Biochemist: What surface does this minibinder cover?

Structural biologist: Mostly β-strands of a pyridoxamine 5'-phosphate oxidase putative domain-containing protein, where hydrophobic side chains lie among several arginines. Structures and binding effects alike are predictions, presumably reasonable guesses, and none is measured.

Biochemist: The target sequence is: MDRDDRVETLSEAECLRLLGTVPLGRVVYTEHALPAVLPVAFRVAADGRLILALRAGTRVARALDGTVAAFQVDDFDRAGRCGWSVLVHGRAEVVRDAGERAALRSGGLRPWIPDPGPEYVAITPELVSGRRILPDAGEPAPEPALPGRRRA

The starting binder is: RILDVQEYELEDDKGNSAKVKNSIVEKDGSIYQVLDALNIRKLKDGSKEEFPSTVVIELSKKN

Predicted complex (target, then binder):
Amino acid sequence: MDRDDRVETLSEAECLRLLGTVPLGRVVYTEHALPAVLPVAFRVAADGRLILALRAGTRVARALDGTVAAFQVDDFDRAGRCGWSVLVHGRAEVVRDAGERAALRSGGLRPWIPDPGPEYVAITPELVSGRRILPDAGEPAPEPALPGRRRA
Amino acid sequence: RILDVQEYELEDDKGNSAKVKNSIVEKDGSIYQVLDALNIRKLKDGSKEEFPSTVVIELSKKN
Repeated sequence: MDRDDRVETLSEAECLRLLGTVPLGRVVYTEHALPAVLPVAFRVAADGRLILALRAGTRVARALDGTVAAFQVDDFDRAGRCGWSVLVHGRAEVVRDAGERAALRSGGLRPWIPDPGPEYVAITPELVSGRRILPDAGEPAPEPALPGRRRA
Repeated sequence: RILDVQEYELEDDKGNSAKVKNSIVEKDGSIYQVLDALNIRKLKDGSKEEFPSTVVIELSKKN
């Protein structure tokens, strides 16, 4: 299938840098053979893992633990319909070490919906892919698109 | 309209796999990422089960 010329493939290095530029992503996981998507706060740890902050008591951390998860991050300029999307596949594990959990909490990583006792899940990236979507040439709605030039 | 498609396979060390189709799609001024997967799970008796899944993620929303 041909790729639209608005689309560029991002290198792994570019993807990893971009992951550090936004605070929110979406984790994709399977629950009872059905896919689910949950927006989550995250950051990239110094060791390269993606650390997700989840509310305590949700089934999501247990559903992710020990599985290969998909984690997607994007940043789009709505006016220009351009931006980038990075998708990470990797093994997900609940963070159980008390010292690591304390460091994450004191470091300010908090769930999207505030929770005093968050759960943390770490994803080790195993397959990283990204695309950049460029603006259409001439994308600004052409105000000169007066009646006589339309269409066609 | 489909802007790009990437296809690949994932495997774990337990015999499970997934065939993934990862598409960027534009429709009515909005941009979406569509993840179509065929998950293949190896059961204890050696047989395999297939579980299709589709996830749609809105990347850019038309006002």

Does the Leu59Ile mutant bind less or more avidly than the start?

Structural biologist: Less avidly, in the prediction. Leu59, in a binder loop, rests against the target's Asp74, Phe76 and Ser85. The mutant cannot be placed reliably; perhaps isoleucine's branch near the backbone fits poorly there.

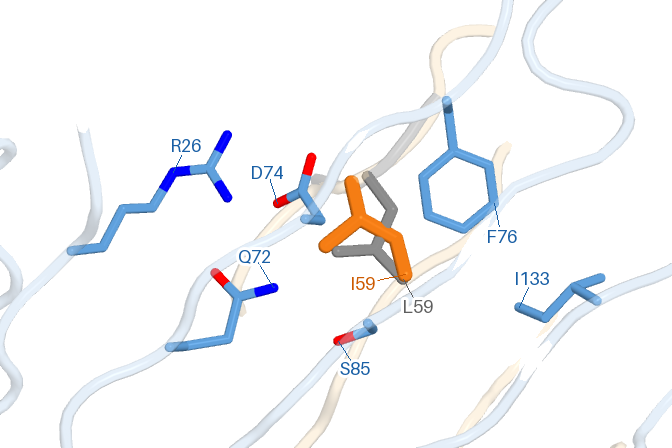
Leu59Ile near target Asp74, Phe76 and Ser85, with the old side chain gray, the new one orange and target residues blue. Only one of the repeated predictions is pictured each time, with dashes for its possible hydrogen bonds; the discussion ignores those that don't recur across predictions.

Biochemist: What happens with Leu3Ile?

Structural biologist: Predicted binding deteriorates. Leu3, in the binder's first strand, lies against target Asp4, and their backbones hydrogen-bond. No dependable pose emerges, so shape may matter here too.

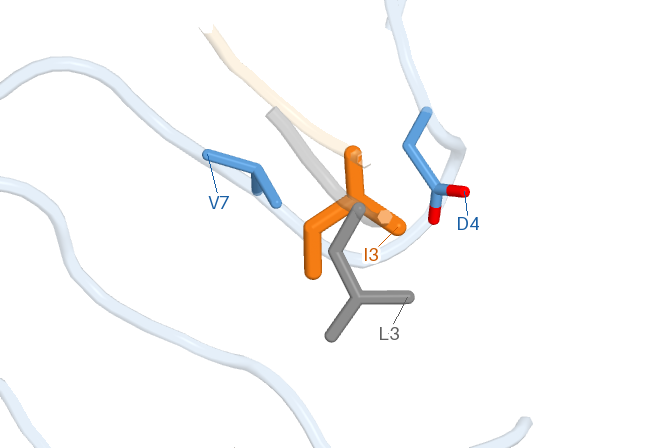
Leu3Ile near target Asp4 and Val7.

Biochemist: Do Tyr8Gln and Ile24Glu together strengthen the hold?

Structural biologist: No, modelled binding gets far weaker. Tyr8 hydrogen-bonds to target His89 and contacts it and Leu127, while Ile24, in the binder's second strand, leans on target Arg131. Both replacements remove nonpolar surface, but the pose is uncertain and their effects are entangled.

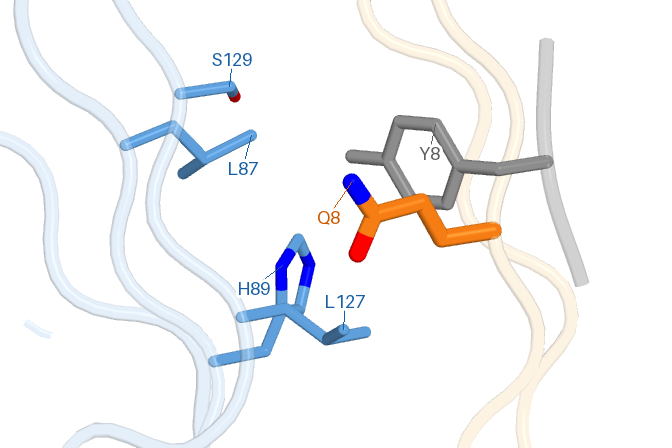
Tyr8Gln near target Leu87, His89 and Leu127.

Biochemist: Would Ile24Val with Glu58Ile be a step backward?

Structural biologist: Yes, computed binding worsens, with no trustworthy pose. Valine offers less surface to target Arg131, and Glu58, in the binder's fourth strand, loses its charge where it grazes target Arg26. Either could matter.

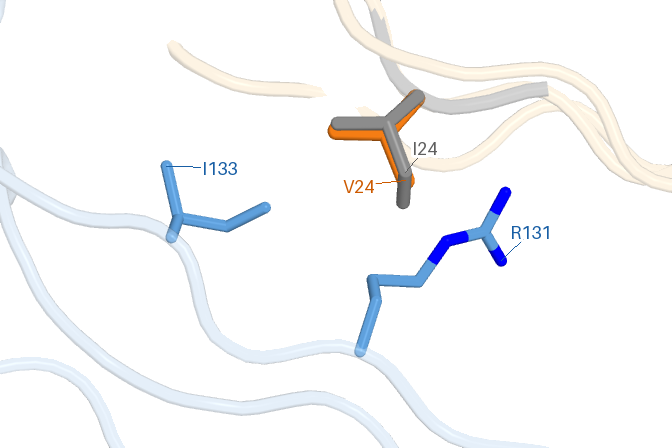
Ile24Val near target Arg131 and Ile133.

Biochemist: Predict the consequence of Leu3Ile with Tyr8His.

Structural biologist: Weaker engagement is expected, and the placement is unclear. Histidine puts a smaller, more polar ring where tyrosine meets target His89 and Leu127, but Leu3Ile already does poorly alone, so I cannot blame it.

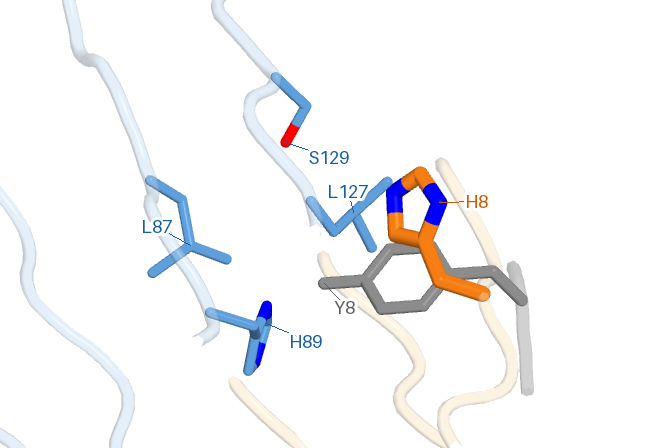
Tyr8His near target Leu87, His89 and Leu127.

Biochemist: Is Leu3Ile with Ile31Thr less or more avid than the start?

Structural biologist: Less avid, by prediction. Ile31, in the binder's third strand, lies along target Arg81, and threonine is smaller and more polar. With Leu3Ile present and the pose unsettled, its own effect is unknown.

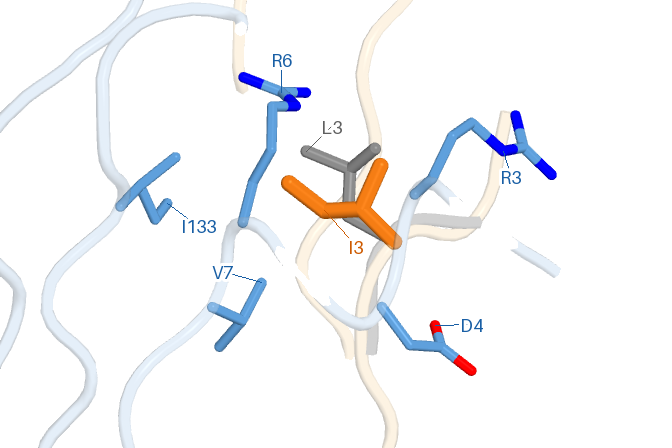
Leu3Ile near target Arg3, Asp4 and Val7.

Biochemist: What happens with Asp4Gly?

Structural biologist: Modelled binding deteriorates. The binder's Asp4 forms a salt bridge with target Arg131 and touches Arg3 and Val7. The mutant finds no clear position, plausibly because glycine removes the charge and loosens the strand.

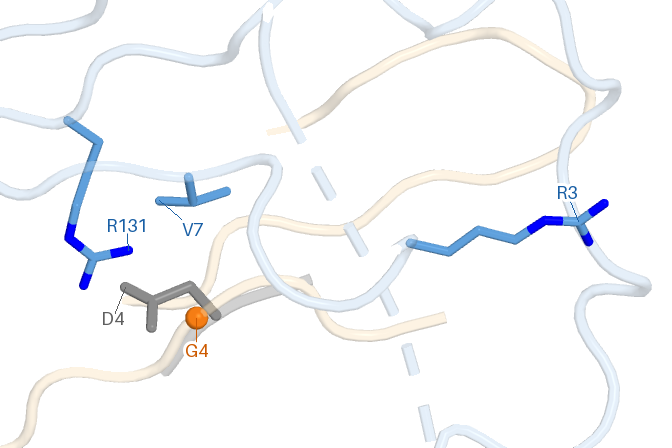
Asp4Gly near target Arg3, Val7 and Arg131.

Biochemist: Does Tyr8Gln alone strengthen the hold?

Structural biologist: No, predicted binding weakens, without a reliable pose. Glutamine can hydrogen-bond, but presumably cannot replace the ring against target His89 and Leu127. The earlier pair falls further, suggesting Ile24Glu adds harm.

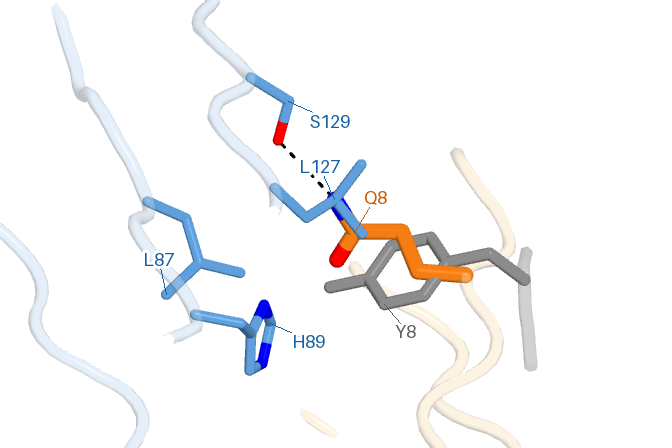
Tyr8Gln near target Leu87, His89 and Leu127.

Biochemist: Would Glu58Tyr be a step backward?

Structural biologist: Yes, computed binding worsens and the pose becomes doubtful. Glu58 only brushes target Arg26, so contacts explain little. Both replacements tried here remove a negative charge, which this arginine-rich surface may favor.

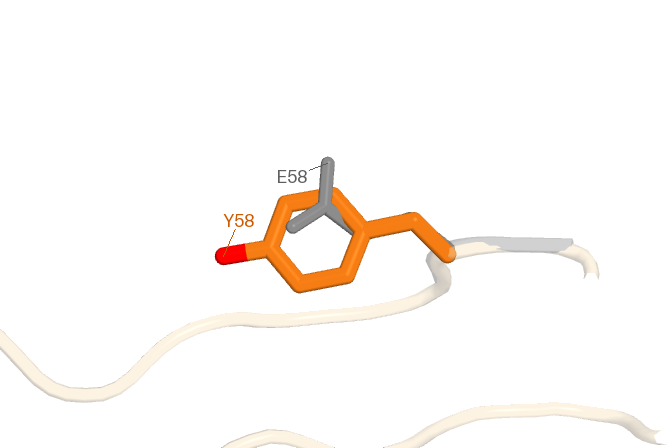
Glu58Tyr, with no target residue close enough to draw.

Biochemist: Predict the consequence of Gly29Trp.

Structural biologist: Essentially no change in predicted engagement. This binder loop glycine hardly reaches target Arg81. Tryptophan lies against that arginine and gains a backbone hydrogen bond to it, but Ile31 loses its contact there, apparently an even trade. The start remains the best design so far.

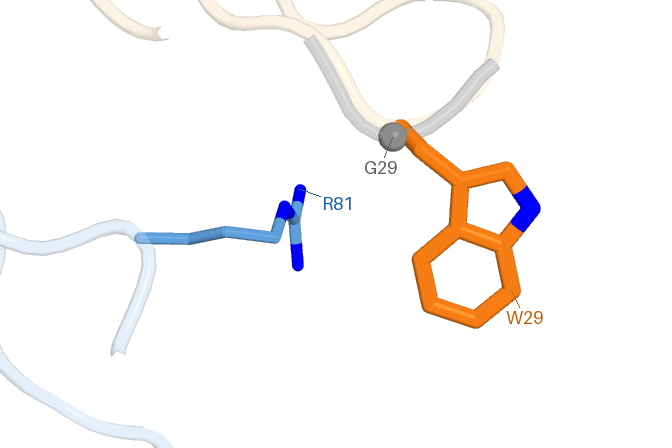
Gly29Trp beside target Arg81.

Biochemist: Does Val55Ile bind less or more avidly?

Structural biologist: Far more avidly in the model, so it is carried forward. Val55, in the binder's fourth strand, contacts target Val28, Pro35 and Val37. Isoleucine keeps the last two, and the pose shifts. The binder's Leu3 gains target Ile133, Gln6 swaps Arg131 for Leu87, and Tyr8 gains Ala70 but loses its hydrogen bond to His89. Binder Asp4 leaves target Val7. The extra carbon may seat the binder better on nonpolar surface.

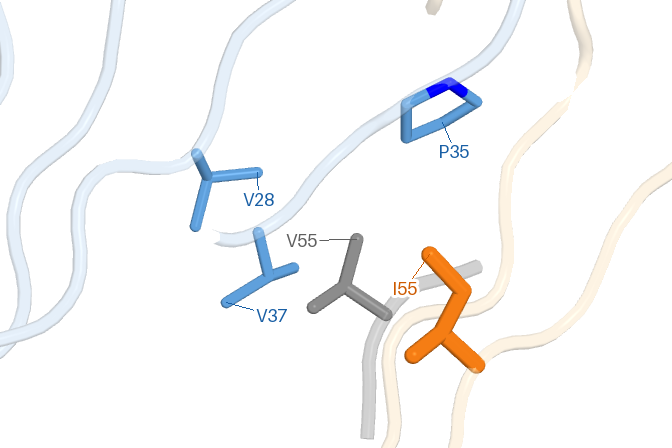
Val55Ile near target Val28, Pro35 and Val37.

Biochemist: What happens on adding Glu11Leu?

Structural biologist: Predicted binding improves, making this the best design so far. Both residues, in the binder's first strand, contact target Val68 and hydrogen-bond to it backbone to backbone. Leucine may suit valine better, though the contacts don't explain the gain, and binder Glu26 now approaches the like-charged target Asp136.

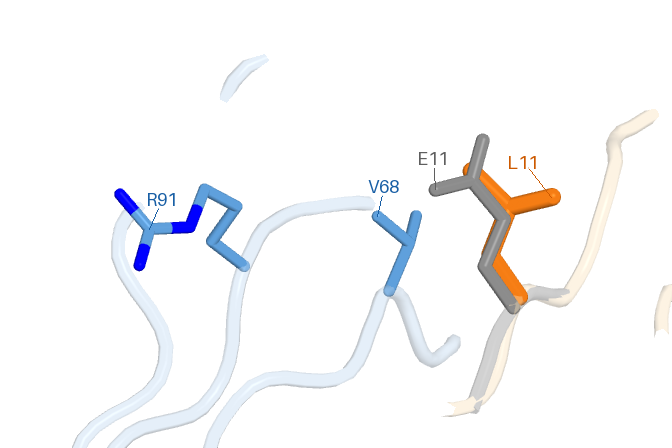
Glu11Leu near target Val68 and Arg91.

Biochemist: Does Ser60Arg strengthen the hold?

Structural biologist: No, computed binding gets far weaker, with no credible pose. Ser60, in a binder loop, skims target Asp77 and Arg78. Arginine might crowd that spot or repel Arg78.

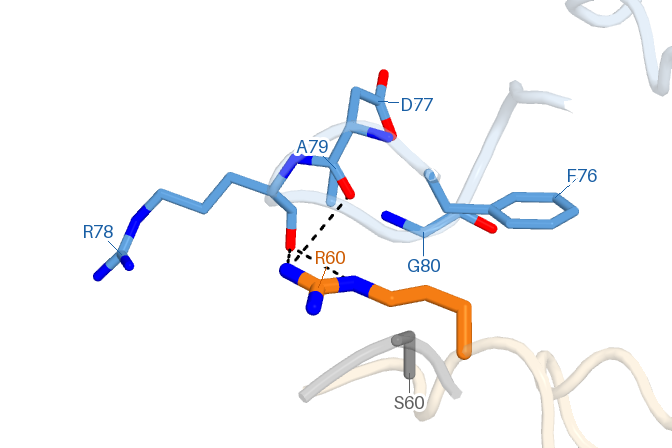
Ser60Arg near target Phe76, Asp77 and Arg78.

Biochemist: Would Gln33Leu be a step backward?

Structural biologist: No, the prediction is more like standing still, and glutamine stays. Gln33, in the binder's third strand, hydrogen-bonds to target Arg26 and Gln72; leucine merely rests against Gln72. The binder also loses Asn22's hydrogen bond to Gln72 and Ile31's contact with Arg81. Perhaps in compensation, its Ile24 reaches target Phe76 and its Glu26 moves away from Asp136.

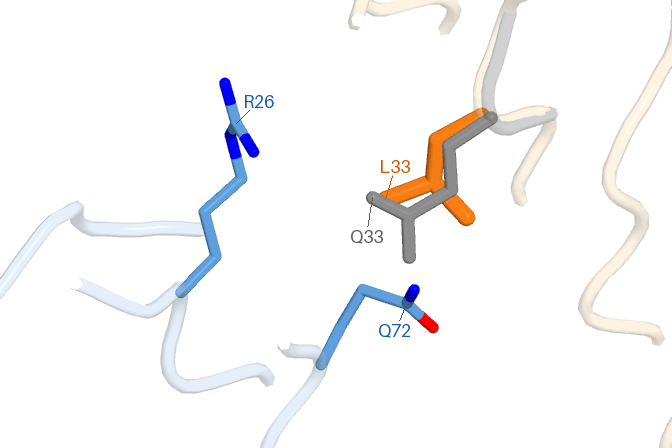
Gln33Leu near target Arg26 and Gln72.

Biochemist: Predict the consequence of Asn39Phe.

Structural biologist: Much weaker engagement is expected. Asn39, in the binder's third strand, sits against target Pro35. The mutant cannot be positioned with confidence; the ring may be too bulky.

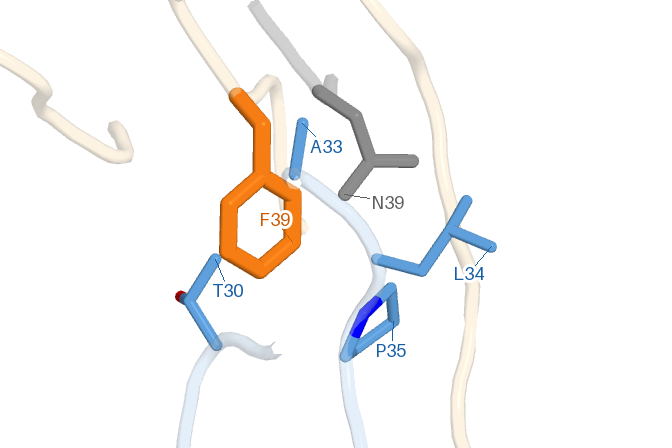
Asn39Phe near target Thr30, Ala33, Leu34 and Pro35.

Biochemist: Is Tyr8Ala with Ile55Leu less or more avid than the best design so far?

Structural biologist: Far less avid, by prediction, with no convincing pose. Alanine removes the ring covering target Ala70, Leu87 and His89, while leucine changes the shape facing Pro35 and Val37. I cannot apportion the loss.

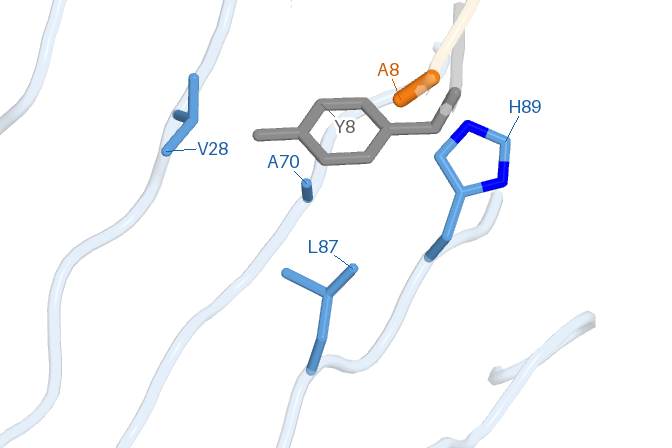
Tyr8Ala laid onto the earlier design's pose, near target Ala70, Leu87 and His89.

Biochemist: What happens with Asp13Thr and Glu26Asp?

Structural biologist: Modelled binding improves, and both are kept. In a binder loop, Asp13 only grazes target Asp65, Gly66 and Thr67; threonine settles against Gly66 and removes a potentially repulsive charge. In the binder's second strand, Asp26 retains glutamate's salt bridge to target Arg6 and adds packing and a salt bridge with Arg81, though Asp136 remains close. Neither replacement can be credited separately.

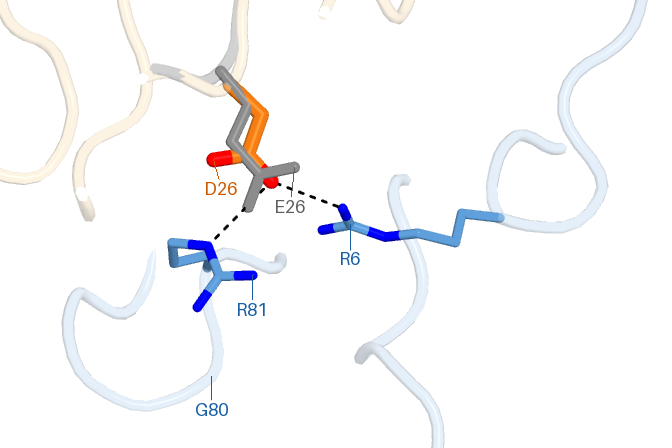
Glu26Asp near target Arg6, Gly80 and Arg81.

Biochemist: Which design is best overall?

Structural biologist: The one carrying Val55Ile, Glu11Leu, Asp13Thr and Glu26Asp, predicted to bind far better than the start, with a confidently modelled interface: RILDVQEYELLDTKGNSAKVKNSIVDKDGSIYQVLDALNIRKLKDGSKEEFPSTIVIELSKKN

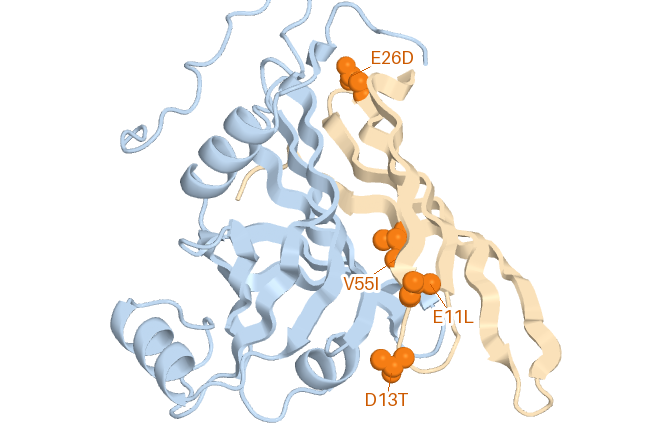
The final complex, with the target pale blue, the binder pale orange and side chains differing from the start as orange spheres.

Biochemist: So what does this target want from a binder?

Structural biologist: The predictions favor well-fitted hydrophobic side chains: binder Ile55 on target Pro35 and Val37, Leu11 on Val68, Leu59 on Phe76, Leu3 on Ile133, and Tyr8 across Ala70, Leu87 and His89. They also favor acids facing target arginines: binder Asp4 with Arg131, Glu58 with Arg78, and Asp26 with Arg6 and Arg81, this last tested only alongside Thr13. Binder position 33 tolerates glutamine or leucine, and tryptophan at 29 adds no net benefit.

They argue against swapping the binder's Leu3 or Leu59 for isoleucine, giving up the ring at 8, removing the acids at 4 or 58, or placing phenylalanine at 39 or arginine at 60.